# Tuning a minibinder against a CopY family regulator

The target was a CopY family transcriptional regulator from Caulobacteraceae.

Target sequence: MIETLPRREREVFETLCRLGQASTAAVRDALTDPLSDSAVRTLLKRLEAKKLVERTSGSVWRPAPETGALADSALRRMVDTFFAGSAVTAATALLGMAKTLSPEQAAALRRAIDDADDNASGESKA

Starting binder: SDEPIEAMREIADGLSESPENRAEAFVAMIQLIRYAMRSGGDKEEVKRILREALERRLREQAREN

Folding the sequences together gives this model.
């Protein structure tokens, strides 16, 4: 599903994943190719309808915590079949198979691991 | 029998490829991490395991390249 998202929806989703969770305005400001606030809100609503993102309390968005992004992908099938449903084991294996991670990718993955806490209000920054 | 392994390799390759493929592979990895945090029990332990895996890969990468 993620692999087949329209380009603009994918850009918004990737941005939100990079931020961890963010307001509509924060997502808009982080986009490389500018969009209006209403356009970003519309794209977030489309992603929500696809179960790829969700709203937290207030006007803050985050990527959906469960398999919405994984439901239609080979990742979920692989996790269930070869890793006994253990996403931790699958993520570890995938990292070990990565060929070359750029310094930017490594930093982003490290940040994602540190910020994967669902209770991120105010505490997501050290 | 090869399909799940091939899918995993494609995602791993995407982490290293062009910006478009890299973005999709990165998002998939983020979603897998979030899924692990939700399903793996102790969040602190899951973080530790994933940090160790990443750092180990980076050390191996540095030794080979």
């Amino acid at each position: 599903m993620i692999e087949t998202l329209p380009r603009r929806e994918r850009e918004v989703f990737e941005t939100l994943c990079r931020l961890g969770q963010a307001s509509t305005a924060a997502v808009r400001d982080a986009l490389t190719d500018p969009l209006s606030d209403s356009a970003v809100r519309t794209l977030l609503k489309r992603l929500e309808a696809k179960k790829l993102v969700e709203r937290t309390s207030g006007s803050v968005w985050r990527p959906a915590p469960e398999t919405g992004a994984l439901a239609d992908s080979a990742l979920r099938r692989m996790v269930d079949t070869f890793f006994a449903g253990s996403a931790v084991t699958a993520a570890t294996a995938l990292l070990g198979m990565a060929k070359t991670l750029s310094p930017e990718q490594a930093a982003a993955l490290r940040r994602a691991i540190d910020d994967a806490d669902d209770n991120a209000s105010g505490e997501s920054k050290a | 029998s090869d399909e799940p392994i091939e899918a995993m390799r494609e995602i791993a390759d995407g982490l290293s490829e062009s910006p478009e493929n890299r973005a999709e592979a990165f998002v998939a990895m983020i979603q897998l991490i979030r899924y692990a945090m939700r399903s793996g029990g102790d969040k602190e332990e899951v973080k530790r395991i994933l940090r160790e895996a990443l750092e180990r890969r980076l050390r191996e990468q540095a030794r080979e390249n």

All structures and binding effects described here were computed, not measured.

## Mutant 1: D13N and I30V

The D13N and I30V mutant matched the starting design in predicted affinity. Binder position 13, in helix 1, had no lasting target contact as aspartate or asparagine. In helix 2, the smaller Val30 kept isoleucine's contact with target Ala112 but lost Cys17, apparently at little cost. The starting design remained the baseline.

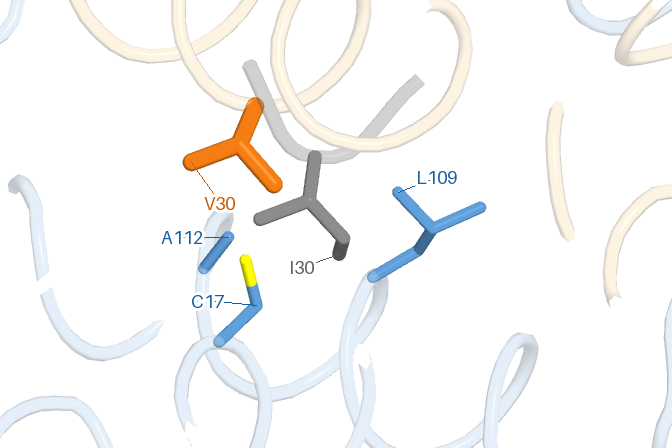
I30V near target Cys17, Leu109 and Ala112, with the old side chain gray, the new one orange and target residues blue. Dashes in these pictures mark polar contacts in a single prediction; only those that persist from model to model count as bonds in the text.

## Mutant 2: Q31Y

When it came to Q31Y, predicted binding stayed where it was. In binder helix 2, Gln31 had rested against target Ala69 and Leu70, whereas tyrosine touched Ala69 and Leu75. The aromatic ring seemed merely to trade one hydrophobic neighbor for another, and it was not kept.

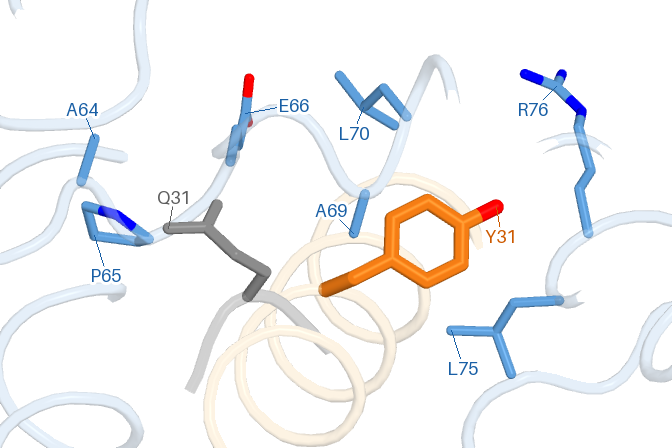
Q31Y among target residues including Ala69, Leu70 and Leu75.

## Mutant 3: F26T, Q31R and Y35M

Once F26T, Q31R and Y35M were made, the binder was predicted to grip the target more tightly than the baseline did. All three sat in helix 2. Phe26 had lain against target Ala108 and Leu109, while the small, polar threonine hydrogen-bonded to target Gln105. Arg31 left target Ala69 and Leu70 for Pro65, Glu66 and a salt bridge with Asp72. Flexible Met35 kept tyrosine's contact with target Ala87 and added Leu75 and Arg76.

Any of these could have helped, and they entered the baseline together.

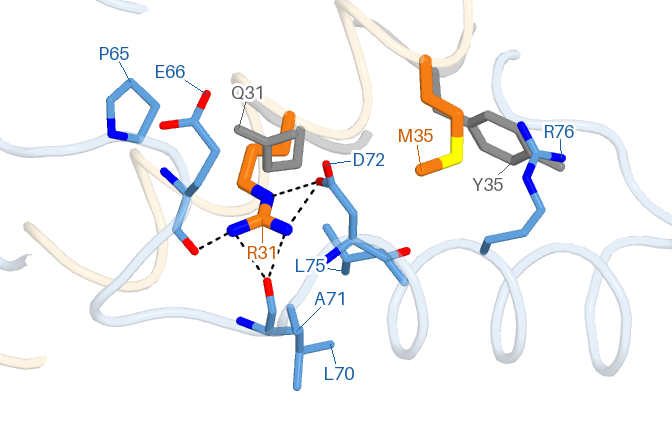
Q31R and Y35M near target Pro65, Glu66, Asp72, Leu75 and Arg76, with the old binder overlaid on the new pose.

## Mutant 4: A23G, A28L and R57Q

Introduced together, A23G, A28L and R57Q were neutral for predicted binding. In binder helix 2, Gly23 lost alanine's faint contact with target Cys17, and Leu28 only grazed target Ala71 and Leu75, little more than alanine had managed. In helix 3, Gln57 kept arginine's hydrogen bond to the target backbone at Ala98 but not at Lys99. Opposing effects may have cancelled, and the baseline stood.

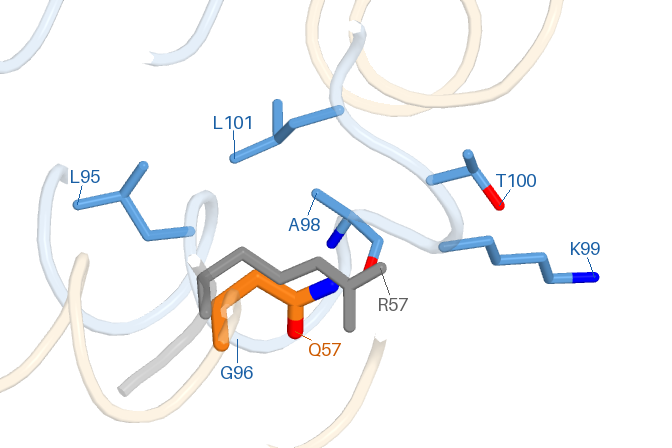
R57Q beside target Leu95, Ala98, Lys99 and Leu101.

## Mutant 5: D13Y and R31L

With D13Y and R31L made, binding was expected to be better. Binder Leu31 gave up arginine's contacts, including the salt bridge to target Asp72, and settled against target Cys17 and Leu75. Burying a nonpolar side chain there may have been worth more than pairing charges.

Binder Tyr13, like the aspartate before it, had no stable target partner. That made Leu31 the likelier contributor, although it was not tested alone. Both mutations were carried forward.

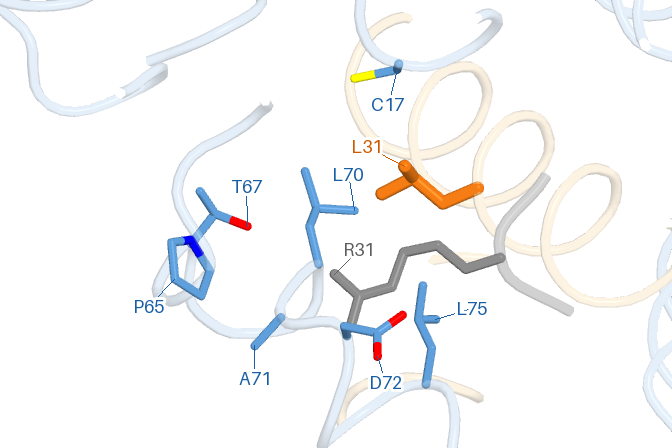
R31L among target Cys17, Pro65, Asp72 and Leu75.

## Mutant 6: V27D

Given V27D, predicted binding dropped. In binder helix 2, Val27 had nestled among target Ile2, Phe13, Glu14 and Leu70. Aspartate held on to none of them, and nearby binder Ile30 lost target Cys17 and Arg18. A carboxylate is costly to strip of water, so it probably suited this largely greasy patch poorly, especially beside a glutamate. Valine stayed.

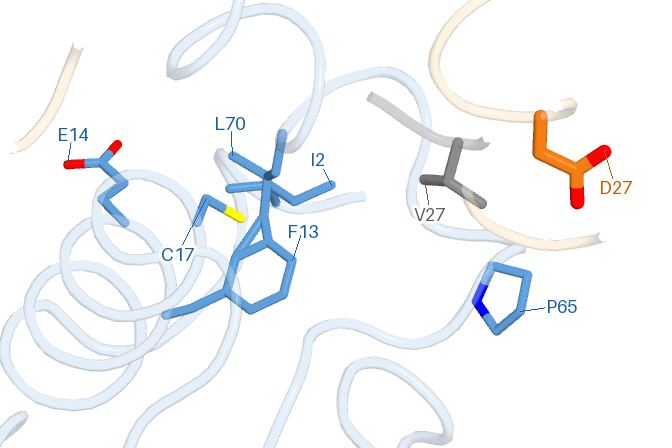
V27D with target Ile2, Phe13, Glu14 and Leu70.

## Mutant 7: A36L and L58Q

The A36L and L58Q mutant showed a large loss of predicted affinity. In binder helix 2, Ala36 had fitted against target Ala87 and Val88, but the bulkier leucine touched only Ala87. In helix 3, polar Gln58 kept target Ala106 and lost leucine's contact with target Leu101. Crowding at one site, weaker hydrophobic packing at the other, or both could have been responsible. Neither mutation was kept.

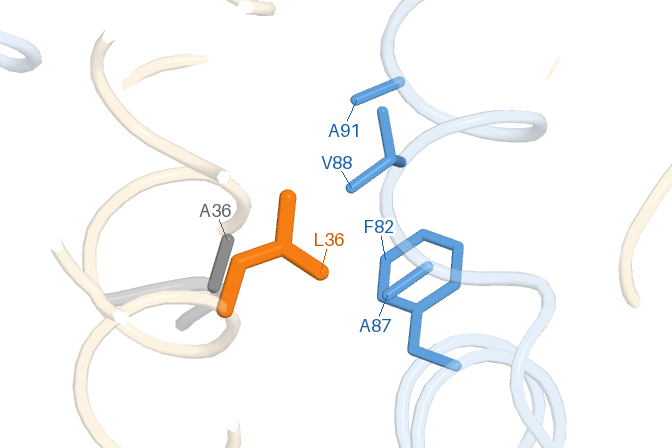
A36L near target Phe82, Ala87, Val88 and Ala91.

## Mutant 8: R22A and E24R

As for R22A and E24R, modelled binding got worse. Both original residues, at the start of binder helix 2, had made backbone hydrogen bonds to target Glu3, and these disappeared. Ala22 only brushed target Gln105, where arginine had packed, and Arg24 shifted from target Ile2 to Cys17 and Arg18. Binder Thr26 also lost its bond to target Gln105, suggesting that this end of the helix sat differently. The baseline was unchanged.

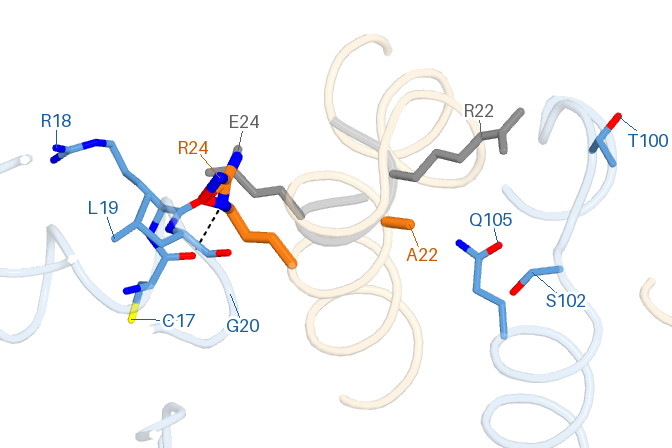
E24R and R22A with target Cys17, Arg18 and Gln105.

## Mutant 9: S16W, A23Q and Q61Y

Once S16W, A23Q and Q61Y were in place, the predicted grip was far looser than the baseline's. In binder helix 1, Trp16 exchanged serine's contact with target Lys99 for Ala98, Leu101 and a hydrogen bond to the Leu94 backbone. In helix 2, Gln23 lost alanine's backbone bond to target Glu3 and just reached Arg10. In helix 3, Tyr61 still lay against target Thr100 and Leu101 and added Lys99, but lacked glutamine's bond to the Leu101 backbone.

The extra bulk may have disturbed a close fit, and all three were discarded.

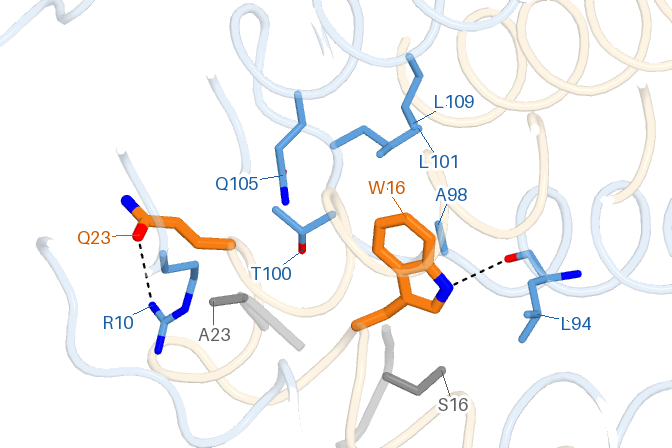
S16W and A23Q with target Arg10, Leu94, Ala98 and Leu101.

## Mutant 10: I11E and E55W

Introduced into the baseline, I11E and E55W were a predicted setback. In binder helix 1, Glu11 left isoleucine's partner, target Leu94, for Ala74, Met78 and a salt bridge with Arg77. In helix 3, Trp55 lost glutamate's salt bridge to target Arg110 and found no steady replacement. The new charge pair apparently did not cover the losses, and the mutant was set aside.

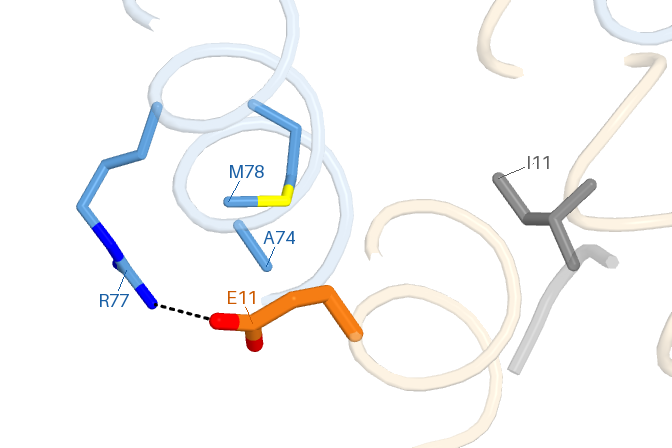
I11E near target Ala74, Arg77 and Met78, with the old binder overlaid on the new pose.

## Mutant 11: E3T, V27M and E64R

With E3T, V27M and E64R made, binding was expected to be poorer. In binder helix 1, Thr3 lost glutamate's contact with target Ala74 and its salt bridge to Arg77. Binder Met27 kept target Phe13 but swapped Ile2, Glu14 and Leu70 for Cys17 and Pro63. Position 64, ending helix 3, hardly touched target Lys99 either way, so the first two mutations seemed the likelier causes. None was retained.

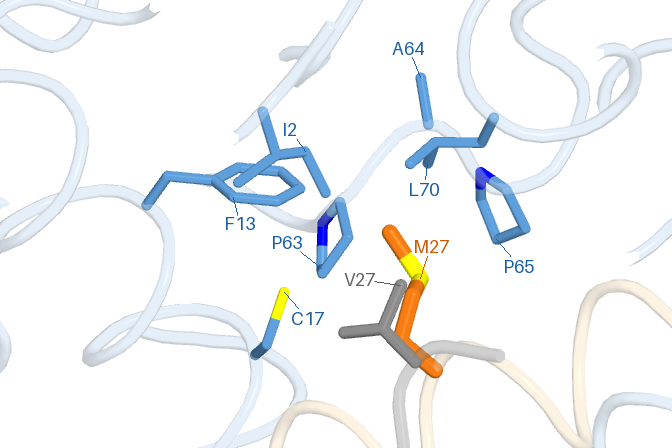
V27M among target Ile2, Phe13, Cys17, Pro63 and Leu70.

## Mutant 12: I5V and L15Q

Predicted binding fell with I5V and L15Q, both in binder helix 1. The shorter Val5 no longer reached target Phe82. Leu15 had leaned on target Leu94 and Ala98 while its backbone bonded to that of target Lys99; glutamine offered only a hydrogen bond to the backbone of target Thr100. Lost hydrophobic contact plausibly loosened the helix's hold, and the baseline stood.

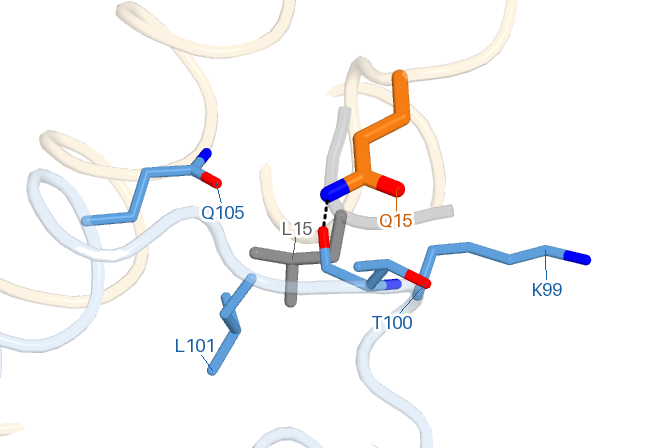
L15Q near target Lys99, Thr100, Leu101 and Gln105, with the old binder overlaid on the new pose.

## Mutant 13: L15T and L50I

The L15T and L50I mutant suffered a large loss in predicted affinity. Short, polar Thr15 kept none of leucine's target contacts, and farther along helix 1, binder Pro4 and Met8 lost packing too. In helix 3, Ile50 touched target Ile113 as leucine had. This pointed toward position 15, though a cost from isoleucine's different branching could not be excluded. Both leucines stayed.

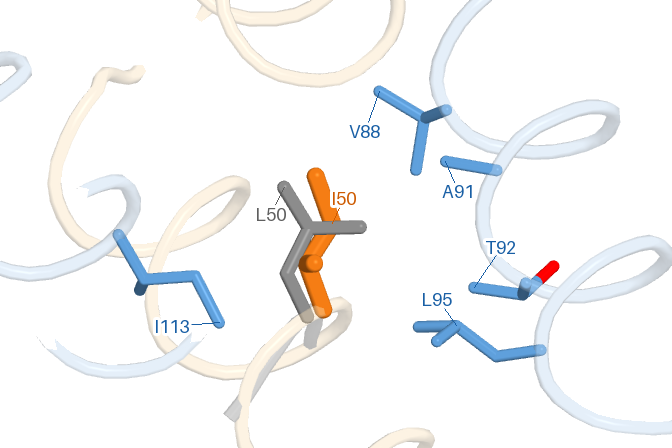
L50I among target Val88, Ala91, Leu95 and Ile113.

## Mutant 14: R57Q

When it came to R57Q alone, predicted binding got better. Binder Gln57 again kept the packing and hydrogen bond at target Ala98 while losing the bond to the Lys99 backbone. Elsewhere, binder Leu15, Met29 and Ala53 picked up target Leu101, Leu109 and Leu95, respectively.

The smaller, neutral side chain may have let the surfaces settle together, but some of those contacts also appeared in poorer mutants, so they were an incomplete explanation. In mutant 4, the accompanying mutations or the earlier baseline may have hidden the benefit. R57Q joined the baseline.

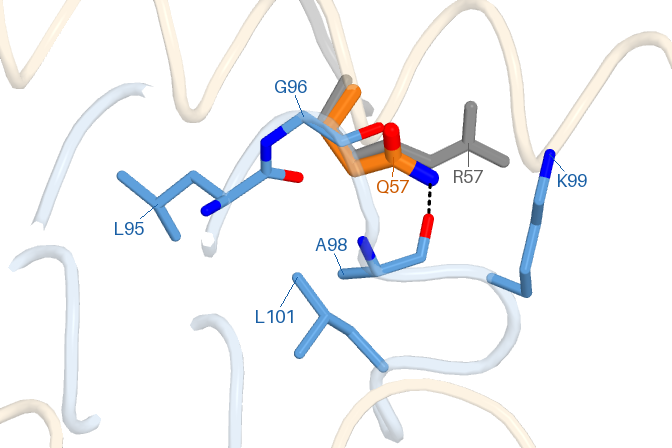
R57Q with target Leu95, Gly96, Ala98, Lys99 and Leu101.

## Mutant 15: L15A and A28F

Once L15A and A28F were made, the binder was predicted to hold the target far more loosely. Ala15 lost leucine's contacts with target Leu94, Ala98 and Leu101, along with the backbone bond to Lys99. Binder Phe28 did pack against target Leu75, which alanine had only skimmed, but Pro4, Met8 and Ile11 in helix 1 all shed contacts. Removing Leu15 again seemed to unseat that helix, and the pair was dropped.

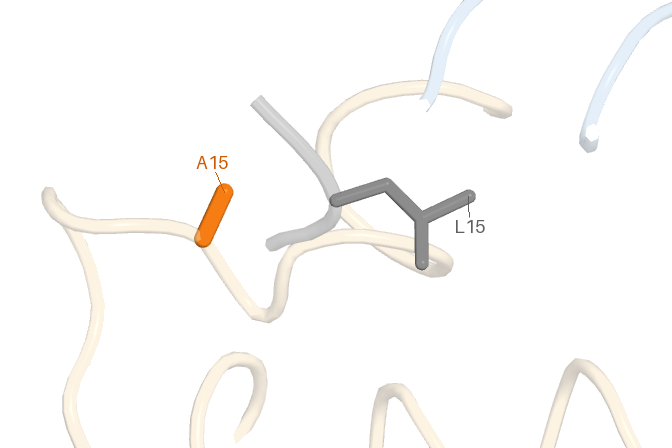
L15A with the old binder overlaid on the new pose and no target residue close enough to draw.

## Mutant 16: N21Y, E24R and L50I

Introduced together, N21Y, E24R and L50I set predicted binding back. In the binder's loop before helix 2, Tyr21 lost asparagine's light touch on target Glu3. Binder Arg24 gave up target Leu70 and the backbone bond to target Glu3, scarcely reaching Glu66 instead. Binder Ile50 preserved leucine's contacts with target Ala91 and Ile113. E24R and L50I had each featured in an earlier loss, but neither was isolated, so the cause remained open. The baseline was kept.

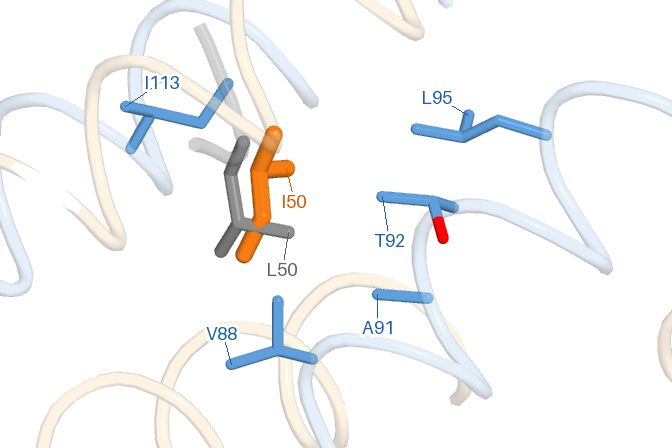
L50I beside target Ala91, Thr92, Leu95 and Ile113.

## The best design

Mutant 14 was the best overall, with far better predicted binding than the start. Its net changes were D13Y, F26T, Q31L, Y35M and R57Q.

Final binder: SDEPIEAMREIAYGLSESPENRAEATVAMILLIRMAMRSGGDKEEVKRILREALERQLREQAREN

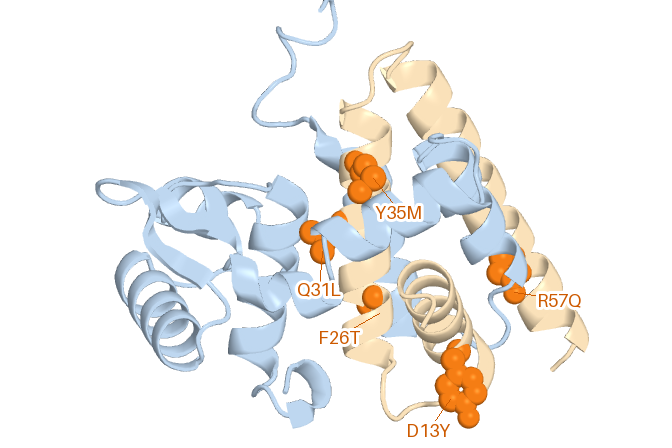
The final complex, with the target pale blue, the binder pale orange and side chains that differ from the start as orange spheres.

## What this target wants from a binder

The predictions favored well-fitted nonpolar side chains on all three binder helices. In helix 1, Leu15 looked like an anchor on target Leu94, Ala98 and Leu101, supported by Ile5, Met8 and Ile11. In helix 2, compact Val27 fitted target Ile2, Phe13 and Leu70, while Leu31 and Met35 shared target Leu75 and small Ala36 met target Ala87 and Val88. In helix 3, Leu50 and Leu54 covered target Ile113, and Leu58 covered target Leu101.

Around that core, the favored design placed binder Glu3 and Glu55 opposite target Arg77 and Arg110, and binder Lys47 and Arg51 opposite target Asp117 and Asp114. Neutral polar side chains supplied hydrogen bonds, from binder Thr26 to target Gln105 and from binder Gln57 and Gln61 to the target backbone.

The clearest predicted lessons came from single mutations: prefer glutamine to arginine at binder position 57, and keep aspartate out of position 27. Combined mutations argued more tentatively against making binder Leu15 smaller or polar, putting polar side chains at 11 or 58, adding bulk at 16, 23 or 36, reversing the charge at 24, or giving up the salt bridges at 3 and 55.